The target is a putative hydrolase from Nocardia farcinica.

Target sequence: MARRLGDARFGAEFLSTSLPLPAAVMPMSPWYDMALTGATLDTLAHLDAVVQRPLLARMRAAYLGDHSPTTPLANPLHADLDGFPPTLIYTGAEETLVSDTERFAERARAAGVDIHYEIAPGMQHSFAFLAGRAPEADDAVAHMAAWLRRHLGLAPAGA

Starting minibinder: MRAFIDRLERALGEPLSPEELARLFSSMPAVPRTEREARRAARRIVRIAREEGSEELLPLIFDSAVAEAIFRRLEEGEDPDDVDDDDLDDD

Structure prediction before any mutation:
Amino acid sequence: MARRLGDARFGAEFLSTSLPLPAAVMPMSPWYDMALTGATLDTLAHLDAVVQRPLLARMRAAYLGDHSPTTPLANPLHADLDGFPPTLIYTGAEETLVSDTERFAERARAAGVDIHYEIAPGMQHSFAFLAGRAPEADDAVAHMAAWLRRHLGLAPAGA
Amino acid sequence: MRAFIDRLERALGEPLSPEELARLFSSMPAVPRTEREARRAARRIVRIAREEGSEELLPLIFDSAVAEAIFRRLEEGEDPDDVDDDDLDDD
């Protein structure tokens, strides 16, 4: 990959559920900073039951192999975000990756990206996976679906 | 994770393939690697998540090739290739 994260199509380039479709992404509790420099890795560690530095270090080793964790390929916080797709992020307020979401969103807005994020009170990492068991997760799924329909150009089935 | 995908597809009114899920939830550029290397990374990541009781962490995968391999493993169950392991020496 010659263009690293400066390529306008990185991250978003191939969303397709039916043709034609606009590009959009909706990461959940994203881990953007694989160098693990986010302050909430420490300040919110007591609130996150699962996502901690030792686990992330194991995941990083499996994901990056020999690549540096500070390369833009592994750390969108250092990337050129011009042309990054419309983005919706859900992150729990009681997870260690809050700083990753907040830092990314700040950079994305400065680059003119259409981005919205929610820091959900009382929720942990990837809380939307509790759909069917937690009202907050059900609400997030409904919002994601409505958001996707708008950004992917999908017609409501029951219109 | 499966329940979430089912509910999202239901609310959306359309199914989402593993490739589509990977692109939708991935916001990372592709790390340069072969398809075999991406499947190996995905297998190792899923194993770590299962060992740590943390399968809910799989959305942490940001590369669309690795994320697609992850979603396929979750949709189809255990990959038949896990034991025959084409992840022997890649040099």

All structures and binding effects described here come from computation, and none has been measured.

## Step 1: L8P + M28F

Think of L8P + M28F as a large downgrade to predicted binding. In the starting design, which remains the reference, binder L8 lies against target M26, M144 and A145, and binder M28 touches target P76. The variant cannot be placed reliably on the target. Proline probably disrupts the binder's first helix, although the bulkier phenylalanine may also contribute.

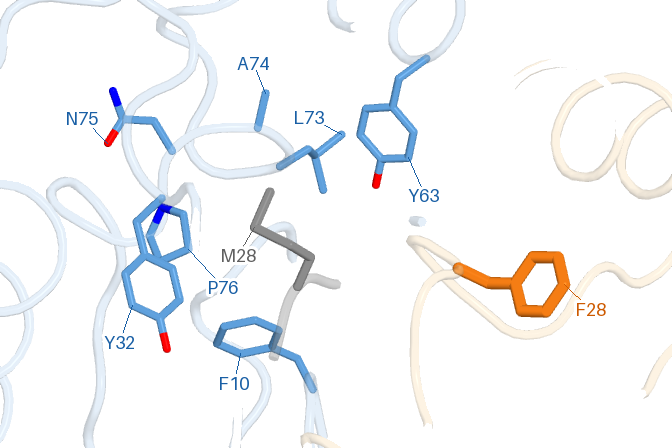
M28F overlaid on the earlier pose near target Y63, L73 and P76, with the old side chain gray, the new one orange and target residues blue. The close-ups each come from a single predicted structure, whose polar contacts are dashed; the discussion ignores those that don't recur across predictions.

## Step 2: L16H + L60W

With L16H + L60W, predicted affinity falls far below the reference. Binder L16 has no lasting contact with the target, whereas binder L60, in the fourth helix, meets target W31 and H125. No dependable complex emerges. Tryptophan may be too large for that site, or histidine may unsettle the binder's own loop.

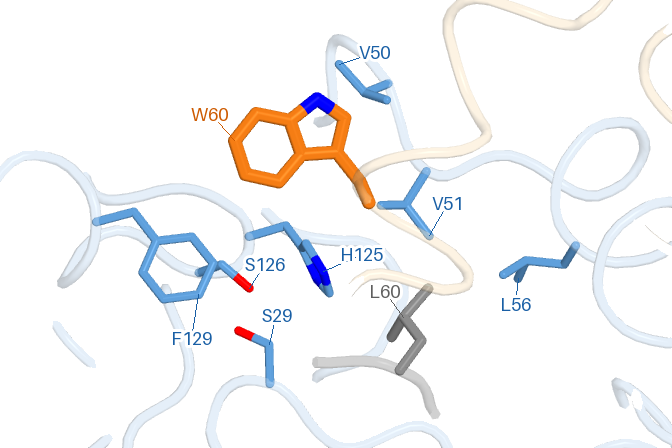
L60W overlaid on the earlier pose near target L56, H125 and F129.

## Step 3: M28R + V31L

The modeled complex suggests that M28R + V31L tightens binding, and this variant becomes the reference. Where methionine reached only target P76, arginine also lies along target Y63 and A74 and hydrogen-bonds to the backbone of target W31. Leucine keeps valine's contacts with target Y63 and H67 and adds L64 and L73. The longer side chains appear to fill this loop's site better, despite lost hydrogen bonds from binder S27 to target Y32 and from the backbone of binder D63 to target Y63.

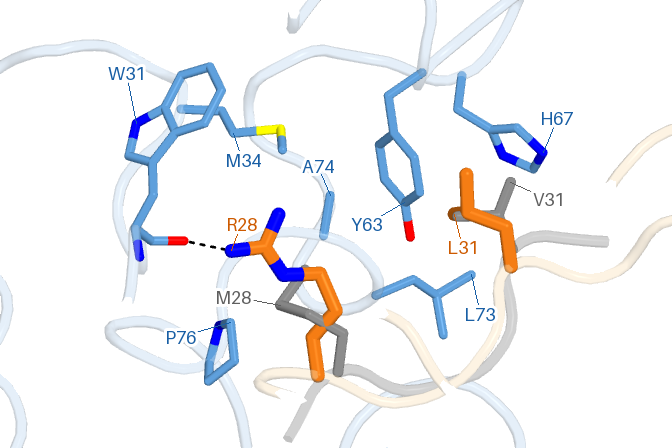
M28R + V31L beside target W31, Y63, H67, L73 and P76.

## Step 4: L57S + I61T

L57S + I61T leaves predicted binding about level, so the reference stands. Binder position 57 gives up target V50 and only grazes H125, S126 and F129. At binder position 61, isoleucine's nonpolar contact with target W31 becomes a hydrogen bond to that residue's backbone, and the threonine also touches target P30. The polar gain may offset the lost hydrophobic surface.

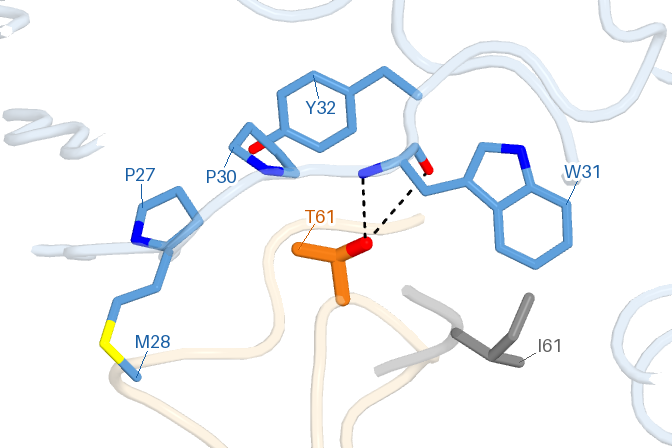
I61T near target P30 and W31, with the old binder overlaid on the new pose.

## Step 5: R28S + E56N

For R28S + E56N, the affinity prediction is roughly flat, and neither mutation is kept. Serine at binder position 28 retains target P76 but loses Y63, A74 and the hydrogen bond to W31. Binder N56 sits more firmly against target F129 than the glutamate does. Either this compensates, or the arginine matters less than its contacts suggest.

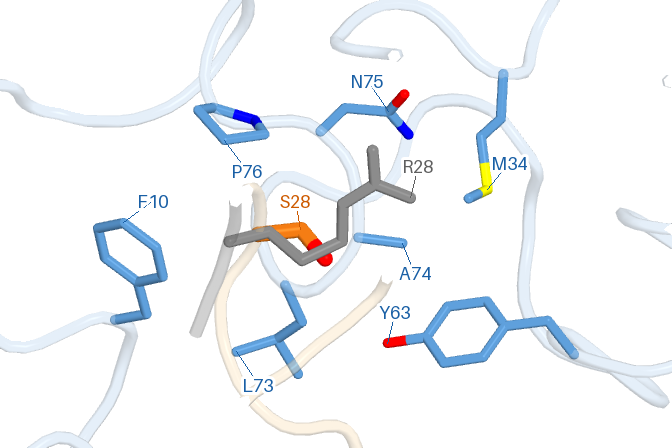
R28S near target Y63, A74 and P76.

## Step 6: L8M + L57W

Think of L8M + L57W as neutral for predicted binding, with no change of reference. Methionine, flexible and nonpolar, preserves binder L8's contacts with target V141, M144 and A145 and adds M26. Tryptophan at binder position 57 spreads from target V50 onto V51, H125, S126 and F129, while binder R7 gains a salt bridge to target D138. The added contacts bring no evident benefit. Since serine was also tolerated, position 57 seems permissive.

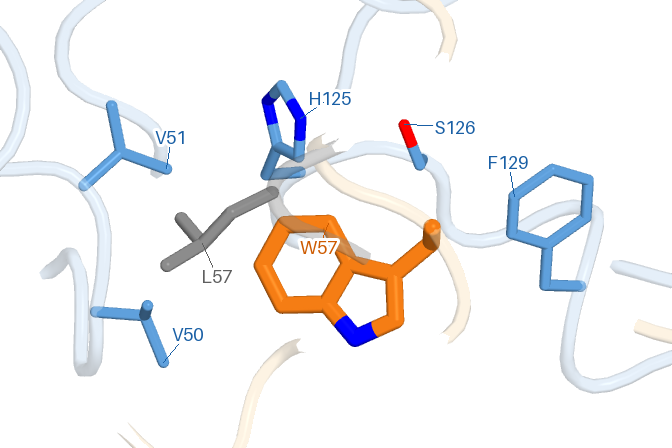
L57W near target V50, V51, H125 and F129, with the old binder overlaid on the new pose.

## Step 7: L24R + R33K

Predicted affinity drops sharply from the reference with L24R + R33K. Binder position 24 keeps its backbone hydrogen bond with target M26, but the arginine abandons the nonpolar contacts with target M26 and L148 and meets L152 instead. The binder settles differently, and its L8, F25 and L31 each lose a contact. Binder K33 still bonds to the backbone of target Y63, so the likelier cause is the charge introduced at a hydrophobic site.

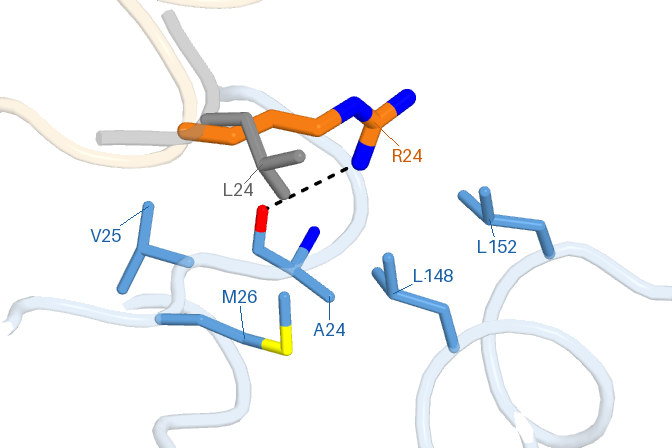
L24R near target M26, L148 and L152.

## Step 8: P15Y + A41Y

Modeling suggests that P15Y + A41Y greatly loosens binding relative to the reference. Binder P15 makes no consistent target contact, and binder A41 only brushes target A62. The variant has no credible placement, which these sparse contacts do not explain. Losing a loop-stiffening proline or crowding the third helix with a large ring could disturb the binder's fold.

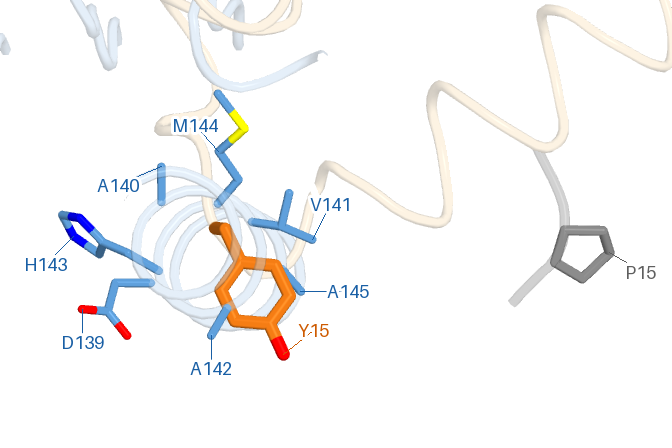
P15Y overlaid on the earlier pose near target V141, M144 and A145.

## Step 9: L8V + F25Y

L8V + F25Y sends predicted binding well below the reference. Binder V8 loses target V141, M144 and A145 and merely skims L148. Binder Y25 no longer holds target M26 and M28 as phenylalanine does, and the binder moves on the target. Valine is shorter than leucine or methionine and less suited to a helix, while tyrosine brings a hydroxyl to a nonpolar patch. Either could be responsible.

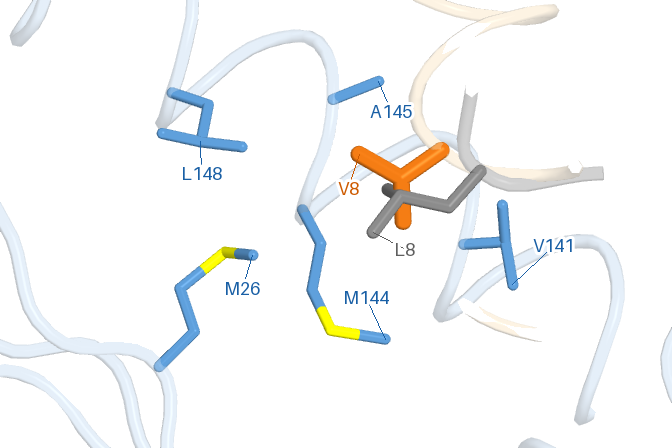
L8V near target V141, M144, A145 and L148.

## Step 10: E52P + E55D

The affinity prediction for E52P + E55D is steeply down from the reference. Binder E52 rests against target L55 and forms a salt bridge with target R58, and proline does neither. Binder position 55 stays clear of the target with either acid. The binder is displaced, plausibly because proline both removes a charge pair and strains the third helix.

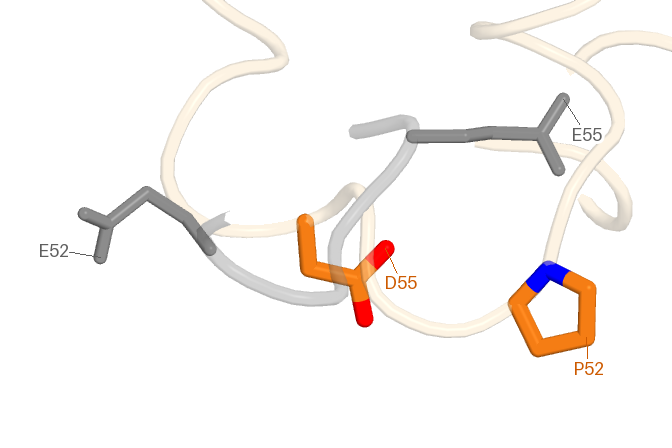
E52P + E55D, with the old binder overlaid on the new pose and no target residue close enough to be drawn.

## Step 11: R23H + D63L

Think of R23H + D63L as a downgrade to predicted binding against the reference. Binder position 23 makes only glancing contacts, with target A24 and V25 before and G6 and V25 after. Binder D63 lies against target Y63 and hydrogen-bonds to it, whereas leucine scarcely reaches it. Losing that polar pairing probably matters more, even though the backbone of binder P29 gains a bond to the same tyrosine.

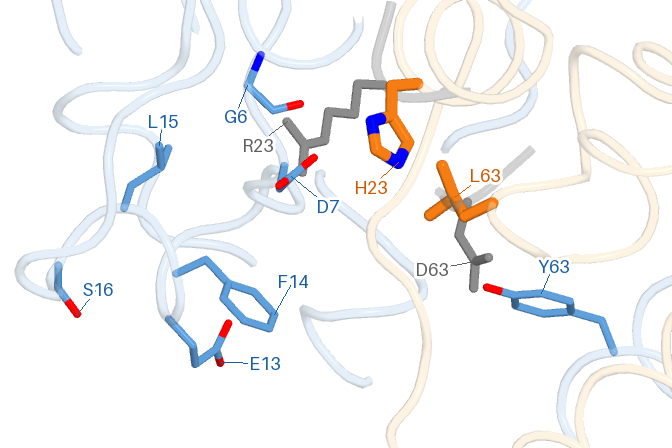
R23H + D63L with target G6, F14 and Y63 among the nearby residues.

## Step 12: R23A + L58F

With R23A + L58F, predicted affinity rises, and the variant takes over as the reference. Binder A23 lightly touches target A8, P22, A24 and V25, while binder position 58 has no persistent target contact before or after. Binder I45 even loses target Y63, so the contacts do not explain the gain. Alanine may steady the second helix, or phenylalanine may improve packing within the binder.

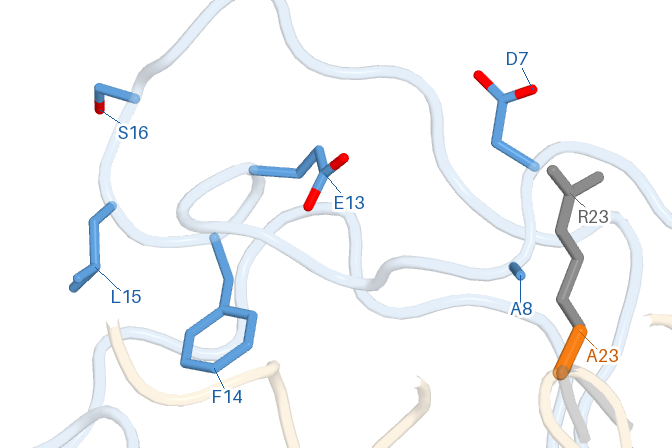
R23A near target D7, A8 and F14.

## Step 13: R7D + E51V

The model suggests that R7D + E51V binds much more loosely than the reference. Binder R7 lies over target A131 and G132 and donates a hydrogen bond to the A131 backbone, while binder E51 pairs with target R58. The variant yields no trustworthy complex. Aspartate cannot supply arginine's hydrogen bond and valine cannot form a salt bridge, so both mutations probably remove useful polar links.

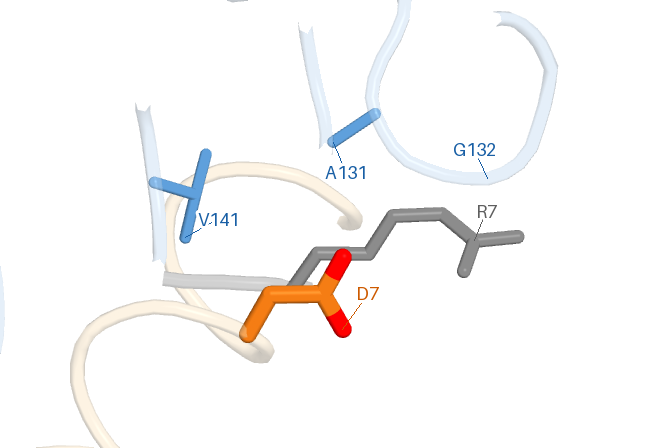
R7D near target A131, G132 and V141.

## Step 14: I61Y + D63S

I61Y + D63S puts predicted binding far beneath the reference. Binder I61 contacts target W31, M59 and Y63. Tyrosine keeps W31 but turns toward target L97 and H125, hydrogen-bonding to the histidine. Binder S63, like the earlier leucine, loses the bond to target Y63 and hardly contacts it. The two mutations both draw this loop away from target Y63, and the new bond apparently cannot make up for it.

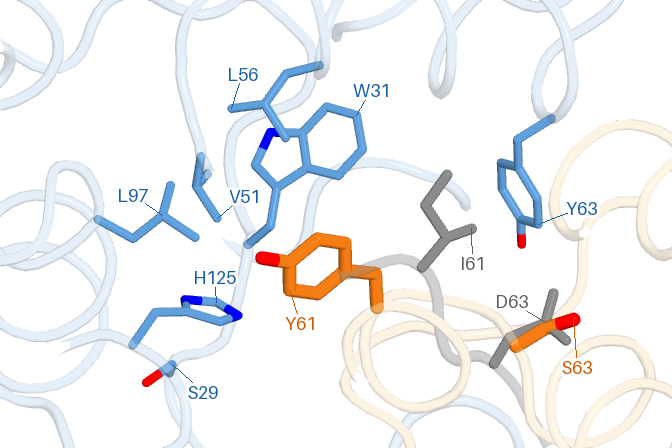
I61Y + D63S near target W31, Y63, L97 and H125.

## Step 15: E19D + A30S

For E19D + A30S, predicted affinity is about even with the reference, which is retained. Binder position 19 loses a faint contact with target R3. Binder position 30 still brushes target L73 but no longer G11. These are conservative changes at lightly engaged positions, which may be why they matter little.

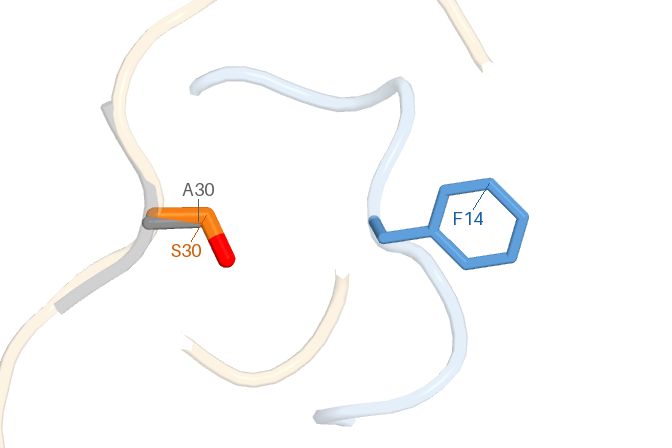
A30S near target F14.

## Step 16: S27D + R28E

Think of S27D + R28E as a severe setback to predicted binding against the reference. Binder S27 rests on target Y32. Binder R28 lies along target Y63, A74 and P76 and bonds to the backbones of W31 and A74. The variant's position on the target is uncertain. Because serine was tolerated at position 28, losing arginine is probably not the whole cause. Adjacent negative charges would suit this surface of rings and backbone carbonyls poorly.

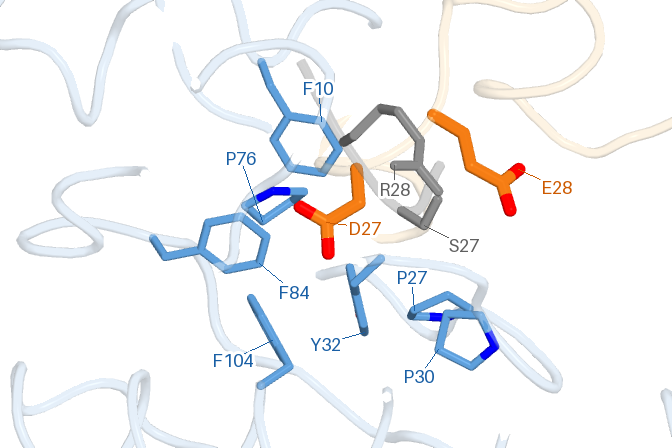
S27D + R28E overlaid on the earlier pose near target F10, Y32 and P76.

## Step 17: I48E + E56A

Predicted affinity is much lower for I48E + E56A than for the reference. Binder I48 sits against target R58 and M59. Binder E56 touches target F129 and bonds through its backbone to H125 and S126. No convincing complex results. Alanine could in principle keep those backbone bonds, and asparagine was tolerated there, so suspicion leans toward the charge replacing isoleucine beside target M59.

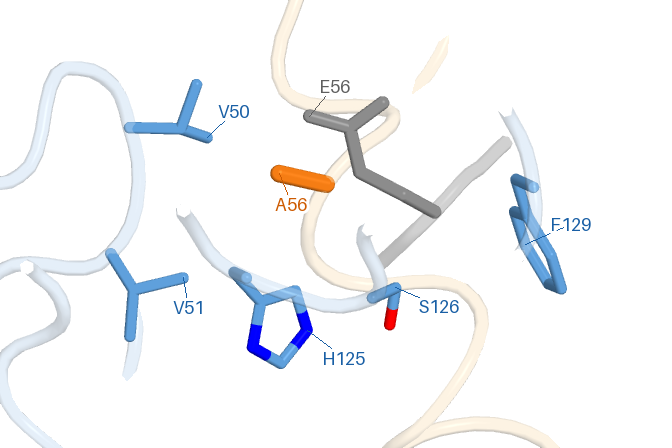
E56A overlaid on the earlier pose near target H125, S126 and F129.

## Step 18: L31K + E55R

The modeling suggests that L31K + E55R weakens binding greatly, leaving the reference in place. Binder L31 nestles among target Y63, L64, H67 and L73, while binder E55 only grazes target F129. The variant cannot be positioned with confidence. Burying lysine's charge where valine and leucine both fit is a likely cost, though the charge reversal at position 55 cannot be excluded.

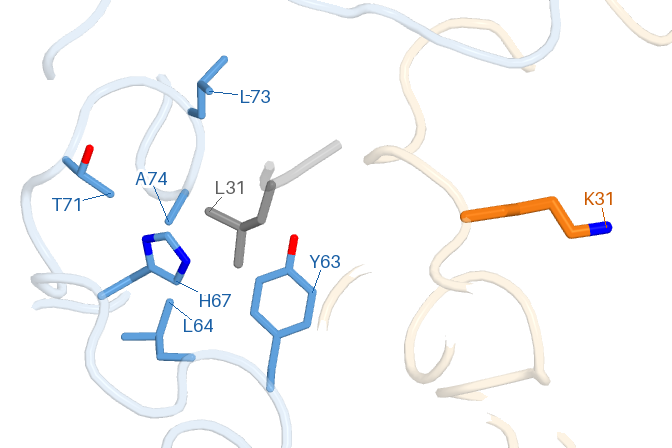
L31K overlaid on the earlier pose near target Y63, L64, H67 and L73.

## What the target asks of a binder

The best design comes from step 12 and carries R23A + M28R + V31L + L58F. It is predicted to bind better than the starting design, with a confidently modeled interface.

Final minibinder: MRAFIDRLERALGEPLSPEELAALFSSRPALPRTEREARRAARRIVRIAREEGSEELFPLIFDSAVAEAIFRRLEEGEDPDDVDDDDLDDD

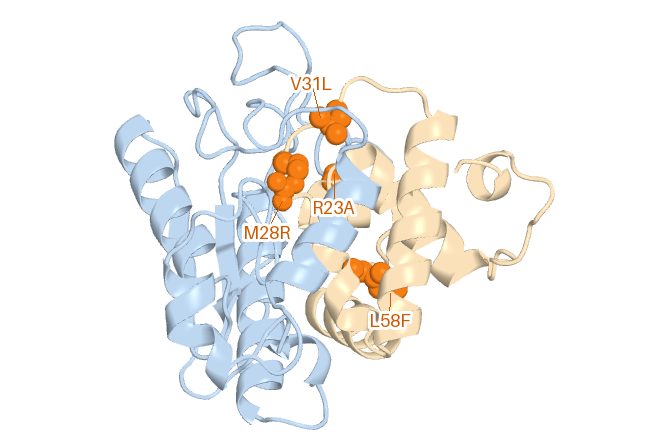
The whole final complex, with the target pale blue, the binder pale orange and the side chains that differ from the start as orange spheres.

Mutations were always made in pairs, so preferences at single positions are inferences. The predictions favor a broad hydrophobic interface. Binder F4, L8, L24 and F25 cover the patch formed by target M26, M28, F129, V141, M144 and L148, and position 8 appears to need the reach of leucine or methionine. Leucine at binder position 31 suits the site between target Y63, L64, H67 and L73. Binder I48 and L60 supply aliphatic contacts to target M59 and W31, respectively.

Around these, the predictions favor keeping specific polar partners: binder R7 for the backbone of target A131, binder E51 and E52 for target R58, and binder D63 for target Y63. Arginine at binder position 28 reaches the target backbone but may be dispensable. Binder positions 19, 30 and 57 appear tolerant, and the benefit of binder A23 with F58 may be indirect.

The predictions argue against proline in the binder's contact helices, charges at its hydrophobic positions 24, 31 and 48, paired acids at 27 and 28, and larger aromatic side chains at 60 and 61. Extra contacts alone do not reliably improve predicted binding.